The target is a dinitrogenase iron-molybdenum cofactor biosynthesis domain-containing protein from Syntrophobacteraceae, possibly represented here by a single domain. Its binding site spans the edge of a β-sheet and the neighbouring helices and loops, where hydrophobic side chains lie among charged ones. The binder is a 94-residue miniprotein. All structures are computed, and every effect reported comes from a model's assessment of the interface, not from measurement.

Target sequence: MPETTMPFEEGFLKVAIPRFGPDIAPHFATAPEILLCVVHKGRVRLRMPLDVAQQGMQQKLEKVLALGVQVFICGAIEERARVFLERRGIRVLTDRSGPVAEIVRRFALEEGTKKPPSPRPTL

Starting binder sequence: NRRERRELRRIIRIARRILRTARRALNNPRTSPRSDRAIFRLIVKIVAAATGDDDEEDEGAGVYIEFDPATDEFPLRVKPRNFRRLLRVLRAAQ

Modelled complex:
């Protein structure tokens, strides 16, 4: 079970995106970089690439987990890797392609328009 | 005022140095998982403090921080009203 403490940076969403140059990597296992992003109030607040070219797939998975990201956005990913992340509470968005900048911008806009569920419907 | 501007520039320089060091540590494949989590959490705290929580200001230009690989730096701009929050985060990072 997750801990009951609330994060002090609530609303700042941590996102990891495997990439190859400017594009989302076609395959996670061979991606040379992972772009770390922070999203808040519909905007991308941080973009920071990490070099993971010398790391195998398991090392990359452990890195993503250790960093404490909440969302992982990727192209193709092996089922074992996807399950590894999902079982540890990470949202995995698969089968994306094209420029990472566009993908993360759209994601940030979509997240910024969501409201927390209201416990009090009035009808 | 020139003194306040000089102090703000000094604090921003300290924050940029910490971000640069933190990114280099994350880029090291031998960093431990404990260190990775702590370092990225620190980066996020600095970003949150520097950019604030207020979306009424310059939401377009200068709102986000992007690592510049040509200079190995994070260009960072901090409005004066975020100064105290940033200082608090930097002091806790000791």
């Amino acid at each position: 079970m997750p801990e009951t403490t609330m994060p002090f940076e609530e609303g700042f969403l941590k996102v990891a995106i495997p990439r190859f140059g400017p594009d989302i990597a076609p395959h996670f296992a061979t991606a040379p970089e992972i772009l770390l992003c922070v999203v808040h109030k519909g905007r991308v607040r941080l973009r920071m690439p990490l070099d993971v070219a010398q790391q195998g797939m398991q090392q990359k998975l452990e890195k993503v987990l250790a960093l404490g990201v909440q969302v992982f956005i990727c192209g193709a990913i092996e089922e074992r890797a996807r399950v590894f992340l999902e079982r540890r509470g990470i949202r995995v968005l698969t089968d994306r392609s094209g420029p990472v900048a566009e993908i993360v911008r759209r994601f940030a806009l979509e997240e910024g328009t969501k409201k927390p569920p209201s416990p009090r419907p009035t009808l | 005022n020139r003194r306040e501007r000089r102090e703000l520039r000094r604090i921003i320089r300290i924050a940029r140095r910490i971000l640069r060091t933190a990114r280099r540590a994350l880029n090291n494949p031998r960093t431990s998982p404990r260190s990775d989590r702590a370092i990225f959490r620190l980066i996020v705290k600095i970003v949150a403090a520097a950019t604030g929580d207020d979306d009424e200001e310059d939401e377009g230009a200068g709102v986000y921080i992007e690592f510049d690989p040509a200079t190995d730096e994070f260009p960072l701009r901090v409005k004066p009203r975020n100064f105290r929050r940033l200082l608090r985060v930097l002091r806790a990072a000791q």

In the starting model, the binder's first two helices lie across the site, with Leu26 against target Leu50 and Leu67, and Phe40 against target Lys14, Leu36, Met48 and Leu67. Binder Ile65 and Phe67 pair through their backbone with the target strand at Arg45 and Arg47. Each mutant is made from and compared with the best design so far, initially this one. Replacements always refer to binder residues.

With Arg23Met/Asn27Thr/Asp53Asn, predicted binding goes down. In the first helix, Met23 adds target Leu46 to its contact with Met48, but Thr27 gives up Leu50 and the hydrogen bond to the Asp51 backbone in favour of Met48. In a loop, neutral Asn53 loses the salt bridge and backbone hydrogen bond to target Lys41. The binder also docks differently, so the loss cannot be assigned to one position.

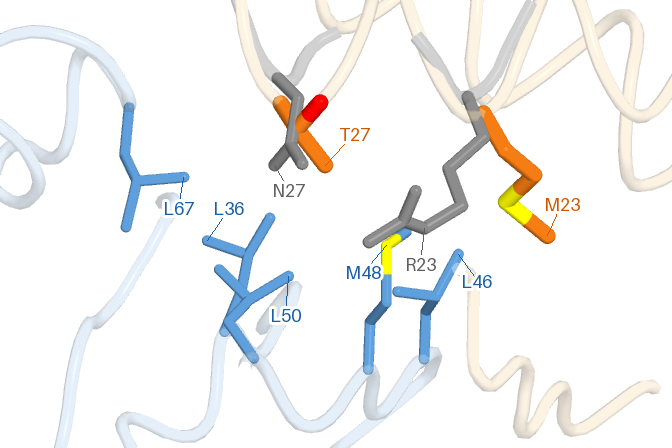
Asn27Thr and Arg23Met near target Leu46, Met48 and Leu50, with the old binder laid onto the new pose (old side chains gray, new ones orange, target residues blue). Throughout, dashed lines are the polar contacts of just the one model drawn; the text follows the consensus of the predictions, so the two can differ.

Following Asn27Tyr/Pro29Ala/Ile43Leu, modelled binding to the target is reduced. Tyr27 keeps neither of the asparagine's partners, target Leu50 and Asp51, and Ala29 loses a faint loop contact with target Gln55. In the second helix, Leu43 shifts from target Met48 to Leu46. A ring may be too bulky at position 27, where a small polar group reached the target backbone.

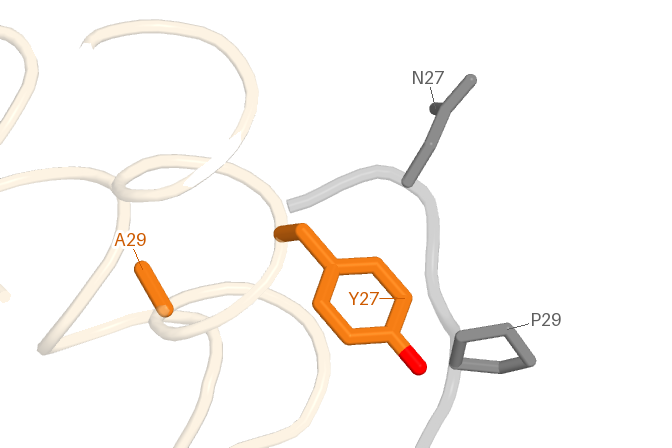
Asn27Tyr and Pro29Ala, with the old binder laid onto the new pose and no target residue close enough to draw.

For Leu26Ser/Asn27Tyr/Ala48Met, the predicted consequence for complex formation is a large loss. Small, polar Ser26 no longer covers target Leu50 and Leu67 and loses the backbone hydrogen bond to Lys63. Tyr27 rests against target Asp51 without hydrogen bonding. Met48 of the binder adds target Arg45 to its Phe12 contact, but this probably cannot make up for the weakened hold of the first helix.

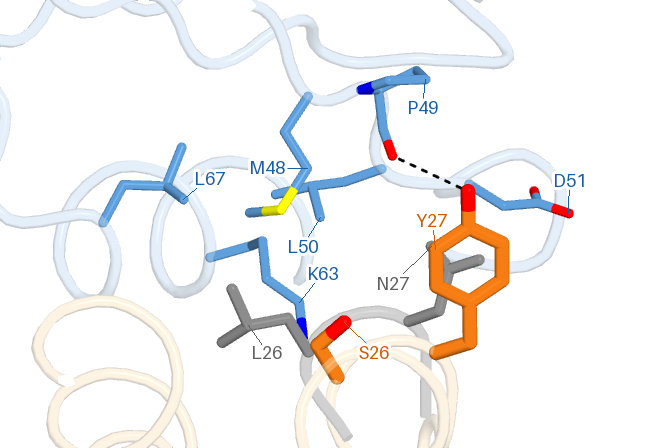
Leu26Ser and Asn27Tyr near target Leu50, Asp51, Lys63 and Leu67.

Our model suggests that Asp53Tyr/Glu66Asp/Phe67Trp has little effect on recognition of the target. Tyr53 lets go of target Lys41, while Asp66 in the binder strand gains a salt bridge with target Arg47. Trp67 preserves the backbone pairing and the contacts with target Met48 and Pro49. The electrostatic changes may offset each other, and the larger ring appears to fit.

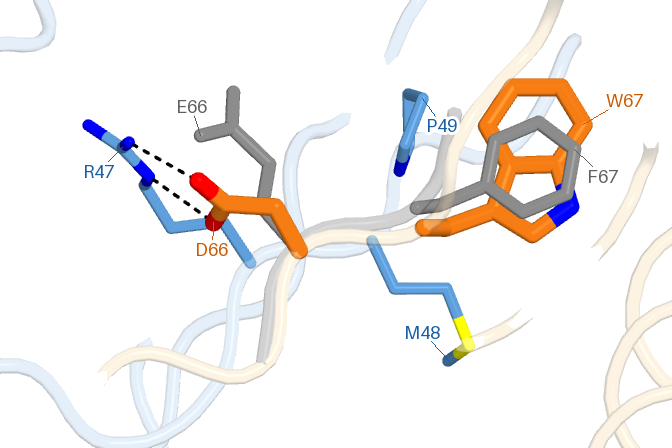
Phe67Trp and Glu66Asp beside target Arg47, Met48 and Pro49.

Expected binding falls with Ile43Pro/Asp53Tyr/Val63Leu. Pro43 only grazes target Met48, which the isoleucine covered, and binder Val44 loses target Lys14. Tyr53 keeps the backbone hydrogen bond to target Lys41 without the salt bridge, and Leu63 gains one to target Arg45. Since Asp53Tyr was tolerated in the preceding mutant, the likelier cause is proline, which lacks the amide hydrogen needed within a helix.

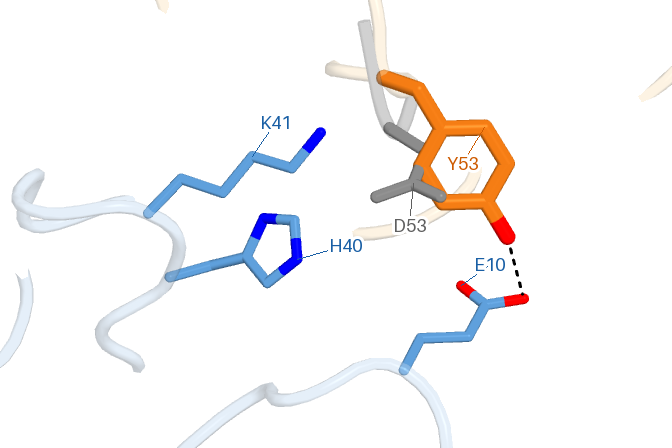
Asp53Tyr near target Glu10, His40 and Lys41.

After Arg37Gln/Val44Asp/Glu66Asp, predicted binding is greatly reduced. Gln37 touches target Ala66 but lacks the arginine's hydrogen bonds to the Leu65 and Ala66 backbone. Asp44 forms a salt bridge with target Lys14, yet brings a charge against Phe8, and Asp66 leaves target Arg47. The pose shifts, pulling binder Phe40 off target Lys14 and Met48. The cost of desolvating a carboxylate at position 44 plausibly outweighs its new ion pair.

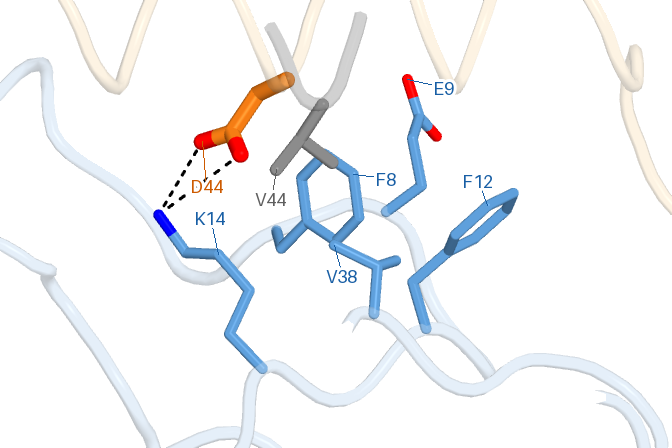
Val44Asp among target Phe8, Phe12, Lys14 and Val38.

Asp36Glu/Ile65Thr/Glu66Met makes no appreciable difference to modelled complex formation. Glu36, in the second helix, keeps the salt bridge to target Lys63. Thr65 and Met66 lose their contacts with the target strand, and binder Phe67 no longer pairs with target Arg47. The contacts do not explain why so much is tolerated, although the helices may carry most of the interface.

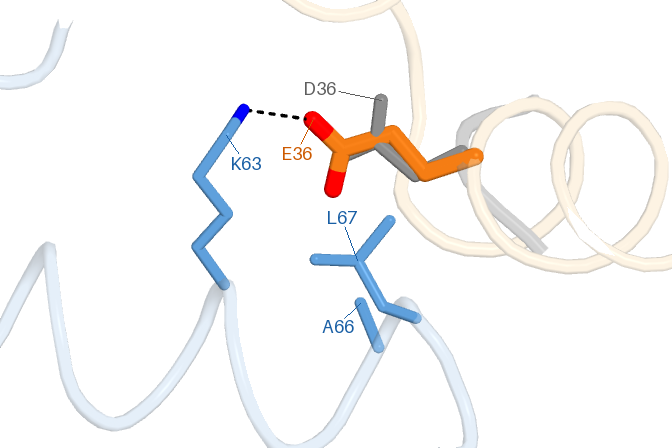
Asp36Glu near target Lys63, Ala66 and Leu67.

The model suggests that Ile65Val/Lys79Leu/Pro80Arg hinders recognition of the target. Val65 loses the backbone pairing and the contact with target Leu46, and binder Glu66 leaves target Arg47. Positions 79 and 80, around the start of the third helix, stay clear of the target. Because similar strand losses were tolerated with Thr65, an indirect effect on the binder's fold may contribute.

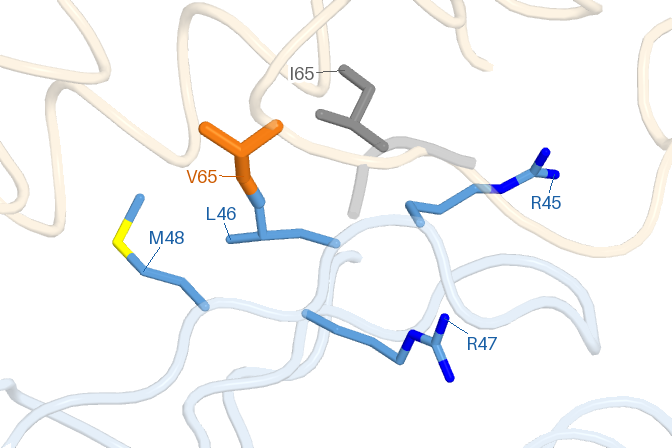
Ile65Val beside target Arg45, Leu46, Arg47 and Met48.

With Arg23Glu/Leu26Ala/Glu59Asp, computed binding goes down. Glu23 still touches target Met48, and the shorter Asp59 loses its loop's salt bridge with target Arg43. Ala26 keeps the backbone hydrogen bond to target Lys63 but cannot reach Leu50 or Leu67. Together with the Ser26 mutant, this suggests that these leucines need a sizeable hydrophobic partner.

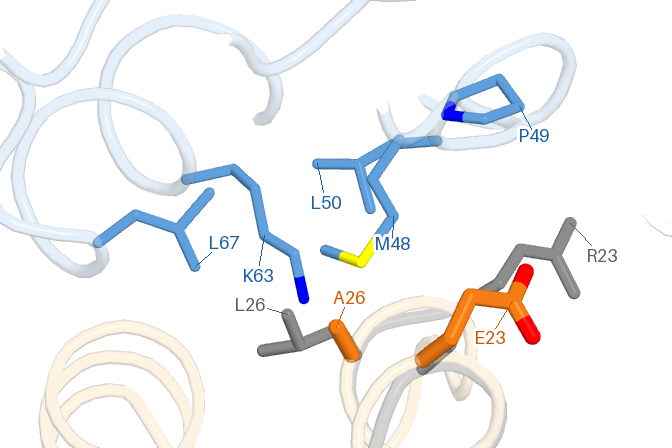
Leu26Ala and Arg23Glu near target Met48, Leu50, Lys63 and Leu67.

Following Asn27Ser/Asp36Gln/Thr51Val, predicted binding to the target is enhanced. Ser27 gives up target Leu50 but sits against Asp51, keeping the hydrogen bond to its backbone. Gln36 exchanges the salt bridge with target Lys63 for a hydrogen bond and also touches Ala66. Val51, late in the second helix, settles against target Arg45, which the threonine only brushed. Binder Pro29 meets target Gln55, and Phe40 shifts from target Met48 to Val38. Closer packing at both helices may underlie the gain, though no replacement is isolated. All three are carried forward in the new best design so far.

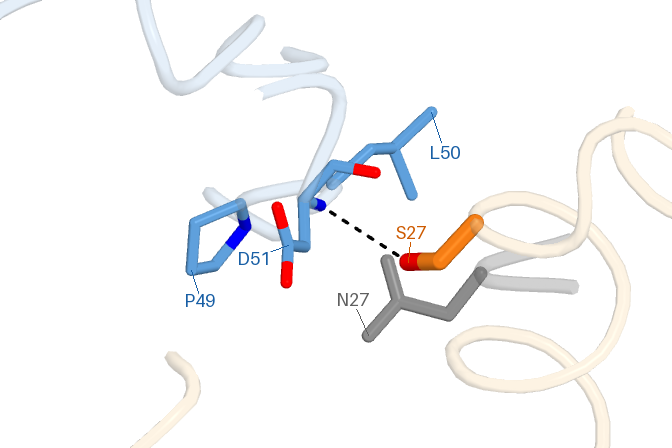
Asn27Ser beside target Pro49, Leu50 and Asp51.

For Gly62Ala/Pro75Arg/Phe83Ala, the expected consequence for complex formation is a gain. Loop position 62 trades a marginal contact with target Val44 for one with Arg43, while positions 75 and 83, in the second strand and third helix, have no lasting target contact before or after. The contacts do not account for the improvement, which may arise within the binder's fold. This mutant becomes the best design so far, and its replacements are retained.

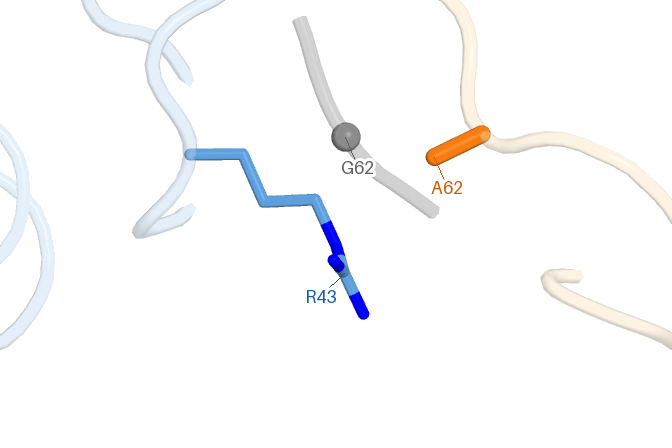
Gly62Ala near target Arg43, with the old binder laid onto the new pose.

Our model suggests that Ser35Ala/Phe67Tyr/Asp72Gly leaves recognition of the target essentially unchanged. Tyr67 pairs with target Arg47 and lies against Pro49 just as phenylalanine does, so its hydroxyl seems to add nothing. Positions 35 and 72 remain outside the interface.

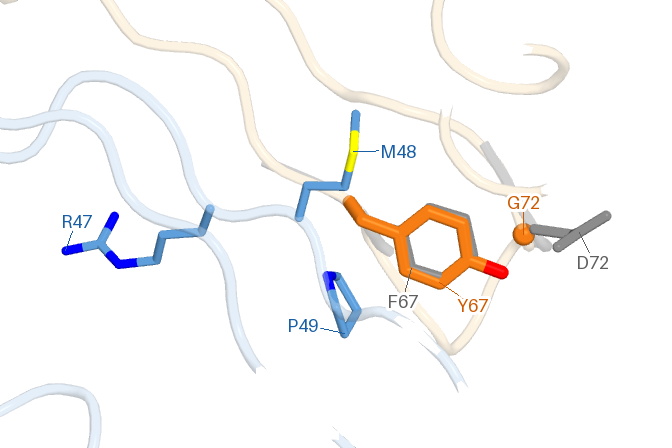
Phe67Tyr and Asp72Gly, shown with target Arg47, Met48 and Pro49.

Predicted binding stays put with Val51Thr/Phe67Tyr/Arg75Val. The restored Thr51 contacts target Phe12 instead of Arg45, Tyr67 again preserves the strand contacts, and Val75 stays away from the target. Removing Val51 and Arg75 at no evident cost suggests that neither is essential to the earlier gains.

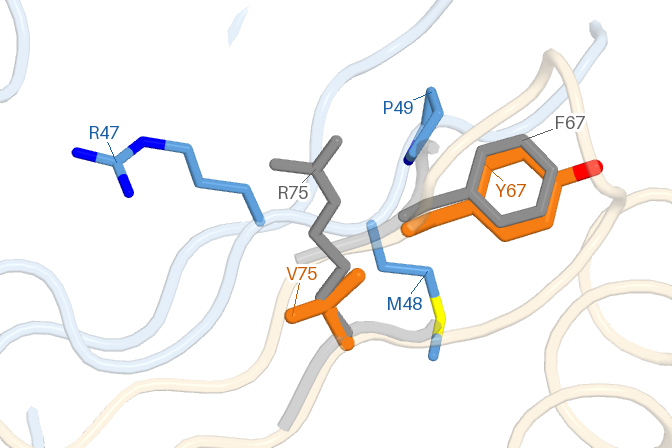
Phe67Tyr and Arg75Val, shown with target Arg47, Met48 and Pro49.

After Ser27Glu/Pro33Val/Lys45Ile, modelled binding is practically unaltered. Glu27 keeps the hydrogen bond to the target Asp51 backbone and adds Leu50, so a longer polar side chain can serve here. In the second helix, Val33 makes firmer contact with target Ala66, while Ile45 largely loses the lysine's contact with target Phe8. These small changes may cancel.

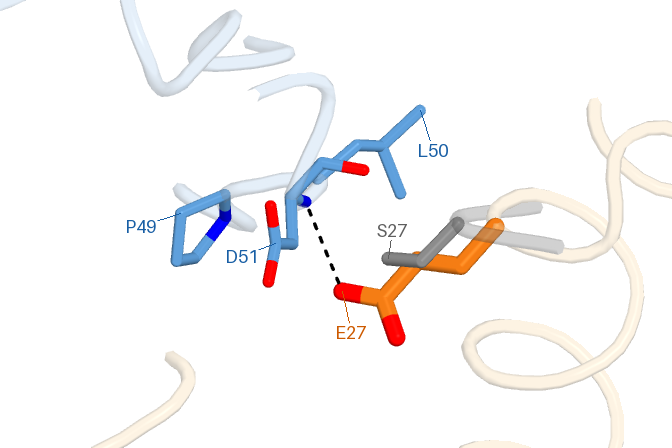
Ser27Glu beside target Pro49, Leu50 and Asp51.

Leu26Ile/Arg37Asn/Val47Ala brings no real difference in predicted complex formation. Ile26 covers the same target leucines, consistent with a need for aliphatic bulk. Asn37 loses the arginine's salt bridge to target Glu3 but still hydrogen bonds to the Ala66 backbone. Ala47 withdraws from target Phe12, Arg45 and Leu46, and binder Ser27 loses its hydrogen bond. New contacts, including binder Phe40 with target Met48, may compensate.

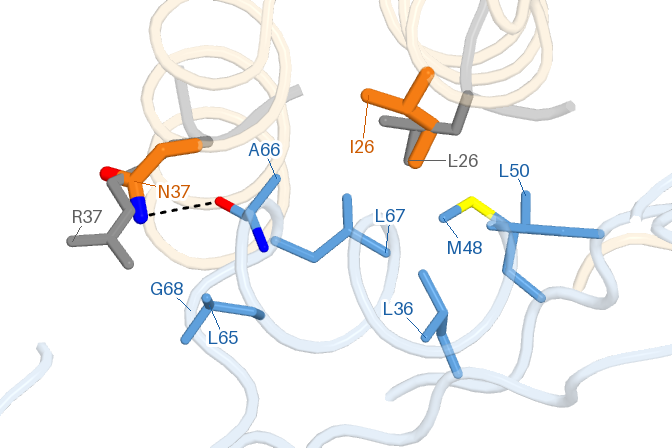
Leu26Ile and Arg37Asn near target Leu50, Leu65, Ala66 and Leu67.

The model suggests that Pro33Leu/Val51Gln/Phe67Tyr scarcely affects recognition of the target. Leu33 reaches target Glu62 and Ala66, and Tyr67 behaves as before. Gln51 extends beyond the valine to touch target Phe12 and hydrogen bond with His40 and Arg45. Meanwhile, binder Leu26 loses target Leu67, and Gln36 loses target Ala66. Additional contacts at the margins thus need not improve the whole interface.

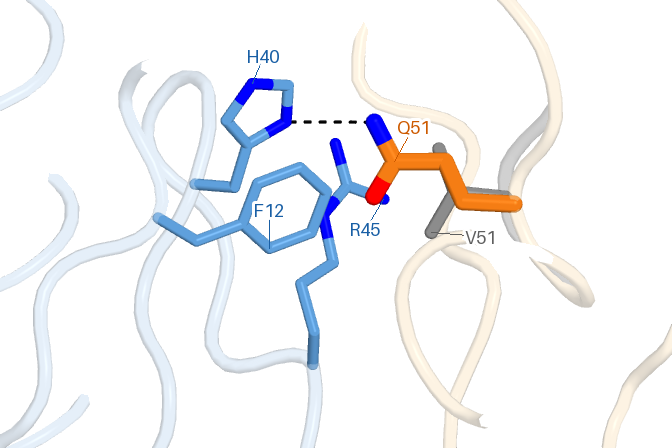
Val51Gln among target Phe12, His40 and Arg45.

With Leu26Phe/Pro33Gly/Val51Ile, expected binding goes down. Phe26 retains the leucine's contacts and adds target Leu36 and Met48. Ile51 adds target Phe12, which binder Val47 loses, and Gly33 remains marginal to target Ala66. Contacts alone do not explain the loss. The ring may crowd the site, or glycine may loosen the start of the second helix.

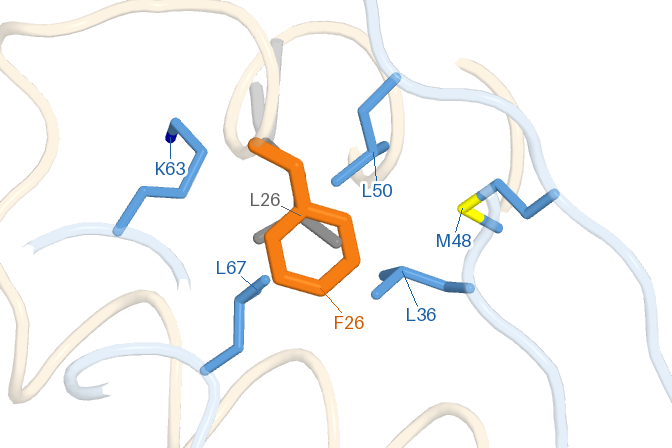
Leu26Phe among target Leu36, Met48, Leu50 and Leu67.

Following Arg23Glu/Ser27Leu/Pro33Leu, predicted binding to the target is sharply reduced. Glu23 keeps target Met48 but loses the hydrogen bond that arginine now donates to the Pro49 backbone. Leu27 touches target Leu50 but cannot hydrogen bond to Asp51 through its side chain. Leu33 meets target Ala66 and was tolerated earlier, so the likelier cause is that the first helix loses its polar links to this stretch of target backbone.

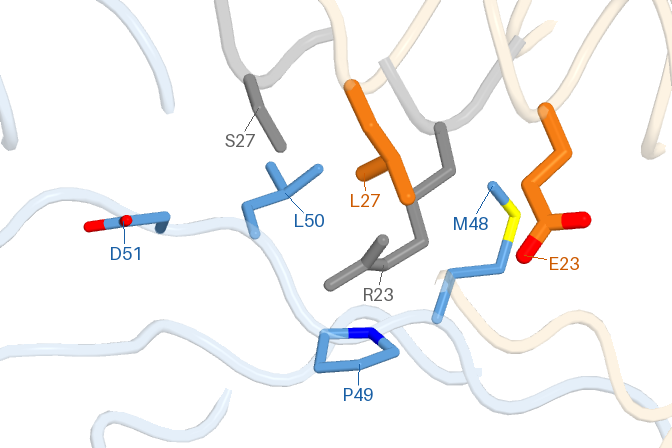
Ser27Leu and Arg23Glu beside target Met48, Pro49, Leu50 and Asp51.

For Leu19Phe/Pro33Asp/Arg37Tyr, the model shows little difference in complex formation. Phe19, in the first helix, engages target Leu46 and Met48, where leucine only grazed the methionine. Asp33 touches target Ala66 but lies near the like charge of Glu62. Tyr37 keeps target Gly68 while losing the arginine's salt bridge and hydrogen bonds. Added hydrophobic contact may balance these polar costs.

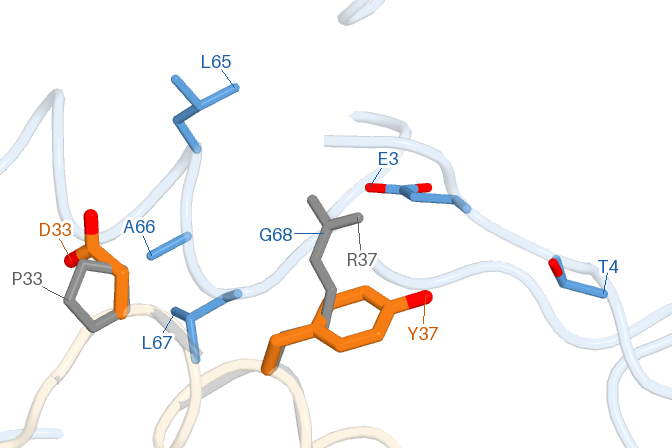
Arg37Tyr and Pro33Asp near target Glu3, Leu65, Ala66 and Gly68.

The best design overall carries Asn27Ser/Asp36Gln/Thr51Val/Gly62Ala/Pro75Arg/Phe83Ala. It is predicted to bind far better than the starting design, and its interface is modelled with confidence.

Final binder sequence: NRRERRELRRIIRIARRILRTARRALSNPRTSPRSQRAIFRLIVKIVAAAVGDDDEEDEGAAVYIEFDPATDEFRLRVKPRNARRLLRVLRAAQ

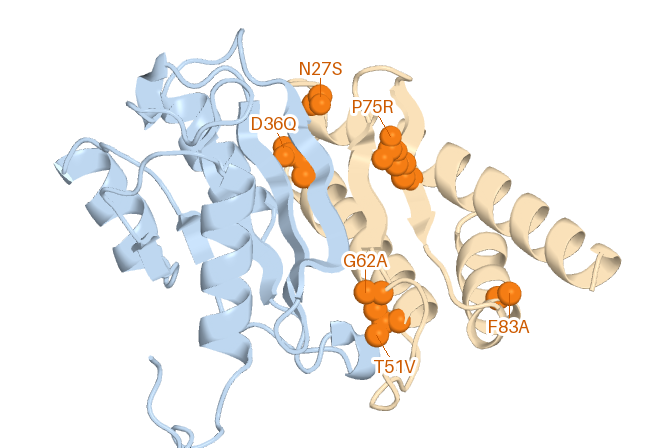
The final complex, with the target pale blue, the binder pale orange and side chains that differ from the start as orange spheres.

The predictions favour a binder that covers the target's hydrophobic surface with two helices and borders it with hydrogen bonds, although every position was tested alongside other replacements. In the first helix, they favour leucine or isoleucine at position 26, against target Leu50 and Leu67. Arg23 and a polar residue at position 27 (serine, asparagine or glutamate) supply hydrogen bonds to the target backbone at Pro49 and Asp51.

In the second helix, the favoured design presents hydrophobic Phe40, Ile43, Val44, Val47 and Ala48 to target Phe8, Phe12, Lys14, Leu36, Val38, Leu46, Met48 and Leu67. Position 36 offers a polar partner to target Lys63. Binder Arg41 meets target Glu9, and binder Asp55 and Glu57 meet target Lys41 and Arg45, though these positions and Phe40 were never varied. The strand at binder positions 65 to 67 pairs with the target's sheet and accepts phenylalanine, tyrosine or tryptophan at 67, but appears less decisive than the helices. Positions 33, 37 and 51 tolerate several kinds of side chain.

The predictions argue against small residues at binder position 26, and less clearly against phenylalanine there. They also disfavour glutamate at 23, tyrosine or leucine at 27, proline at 43 and aspartate at 44. Extra contacts alone bring no reliable predicted gain, whereas changes away from the interface can accompany one.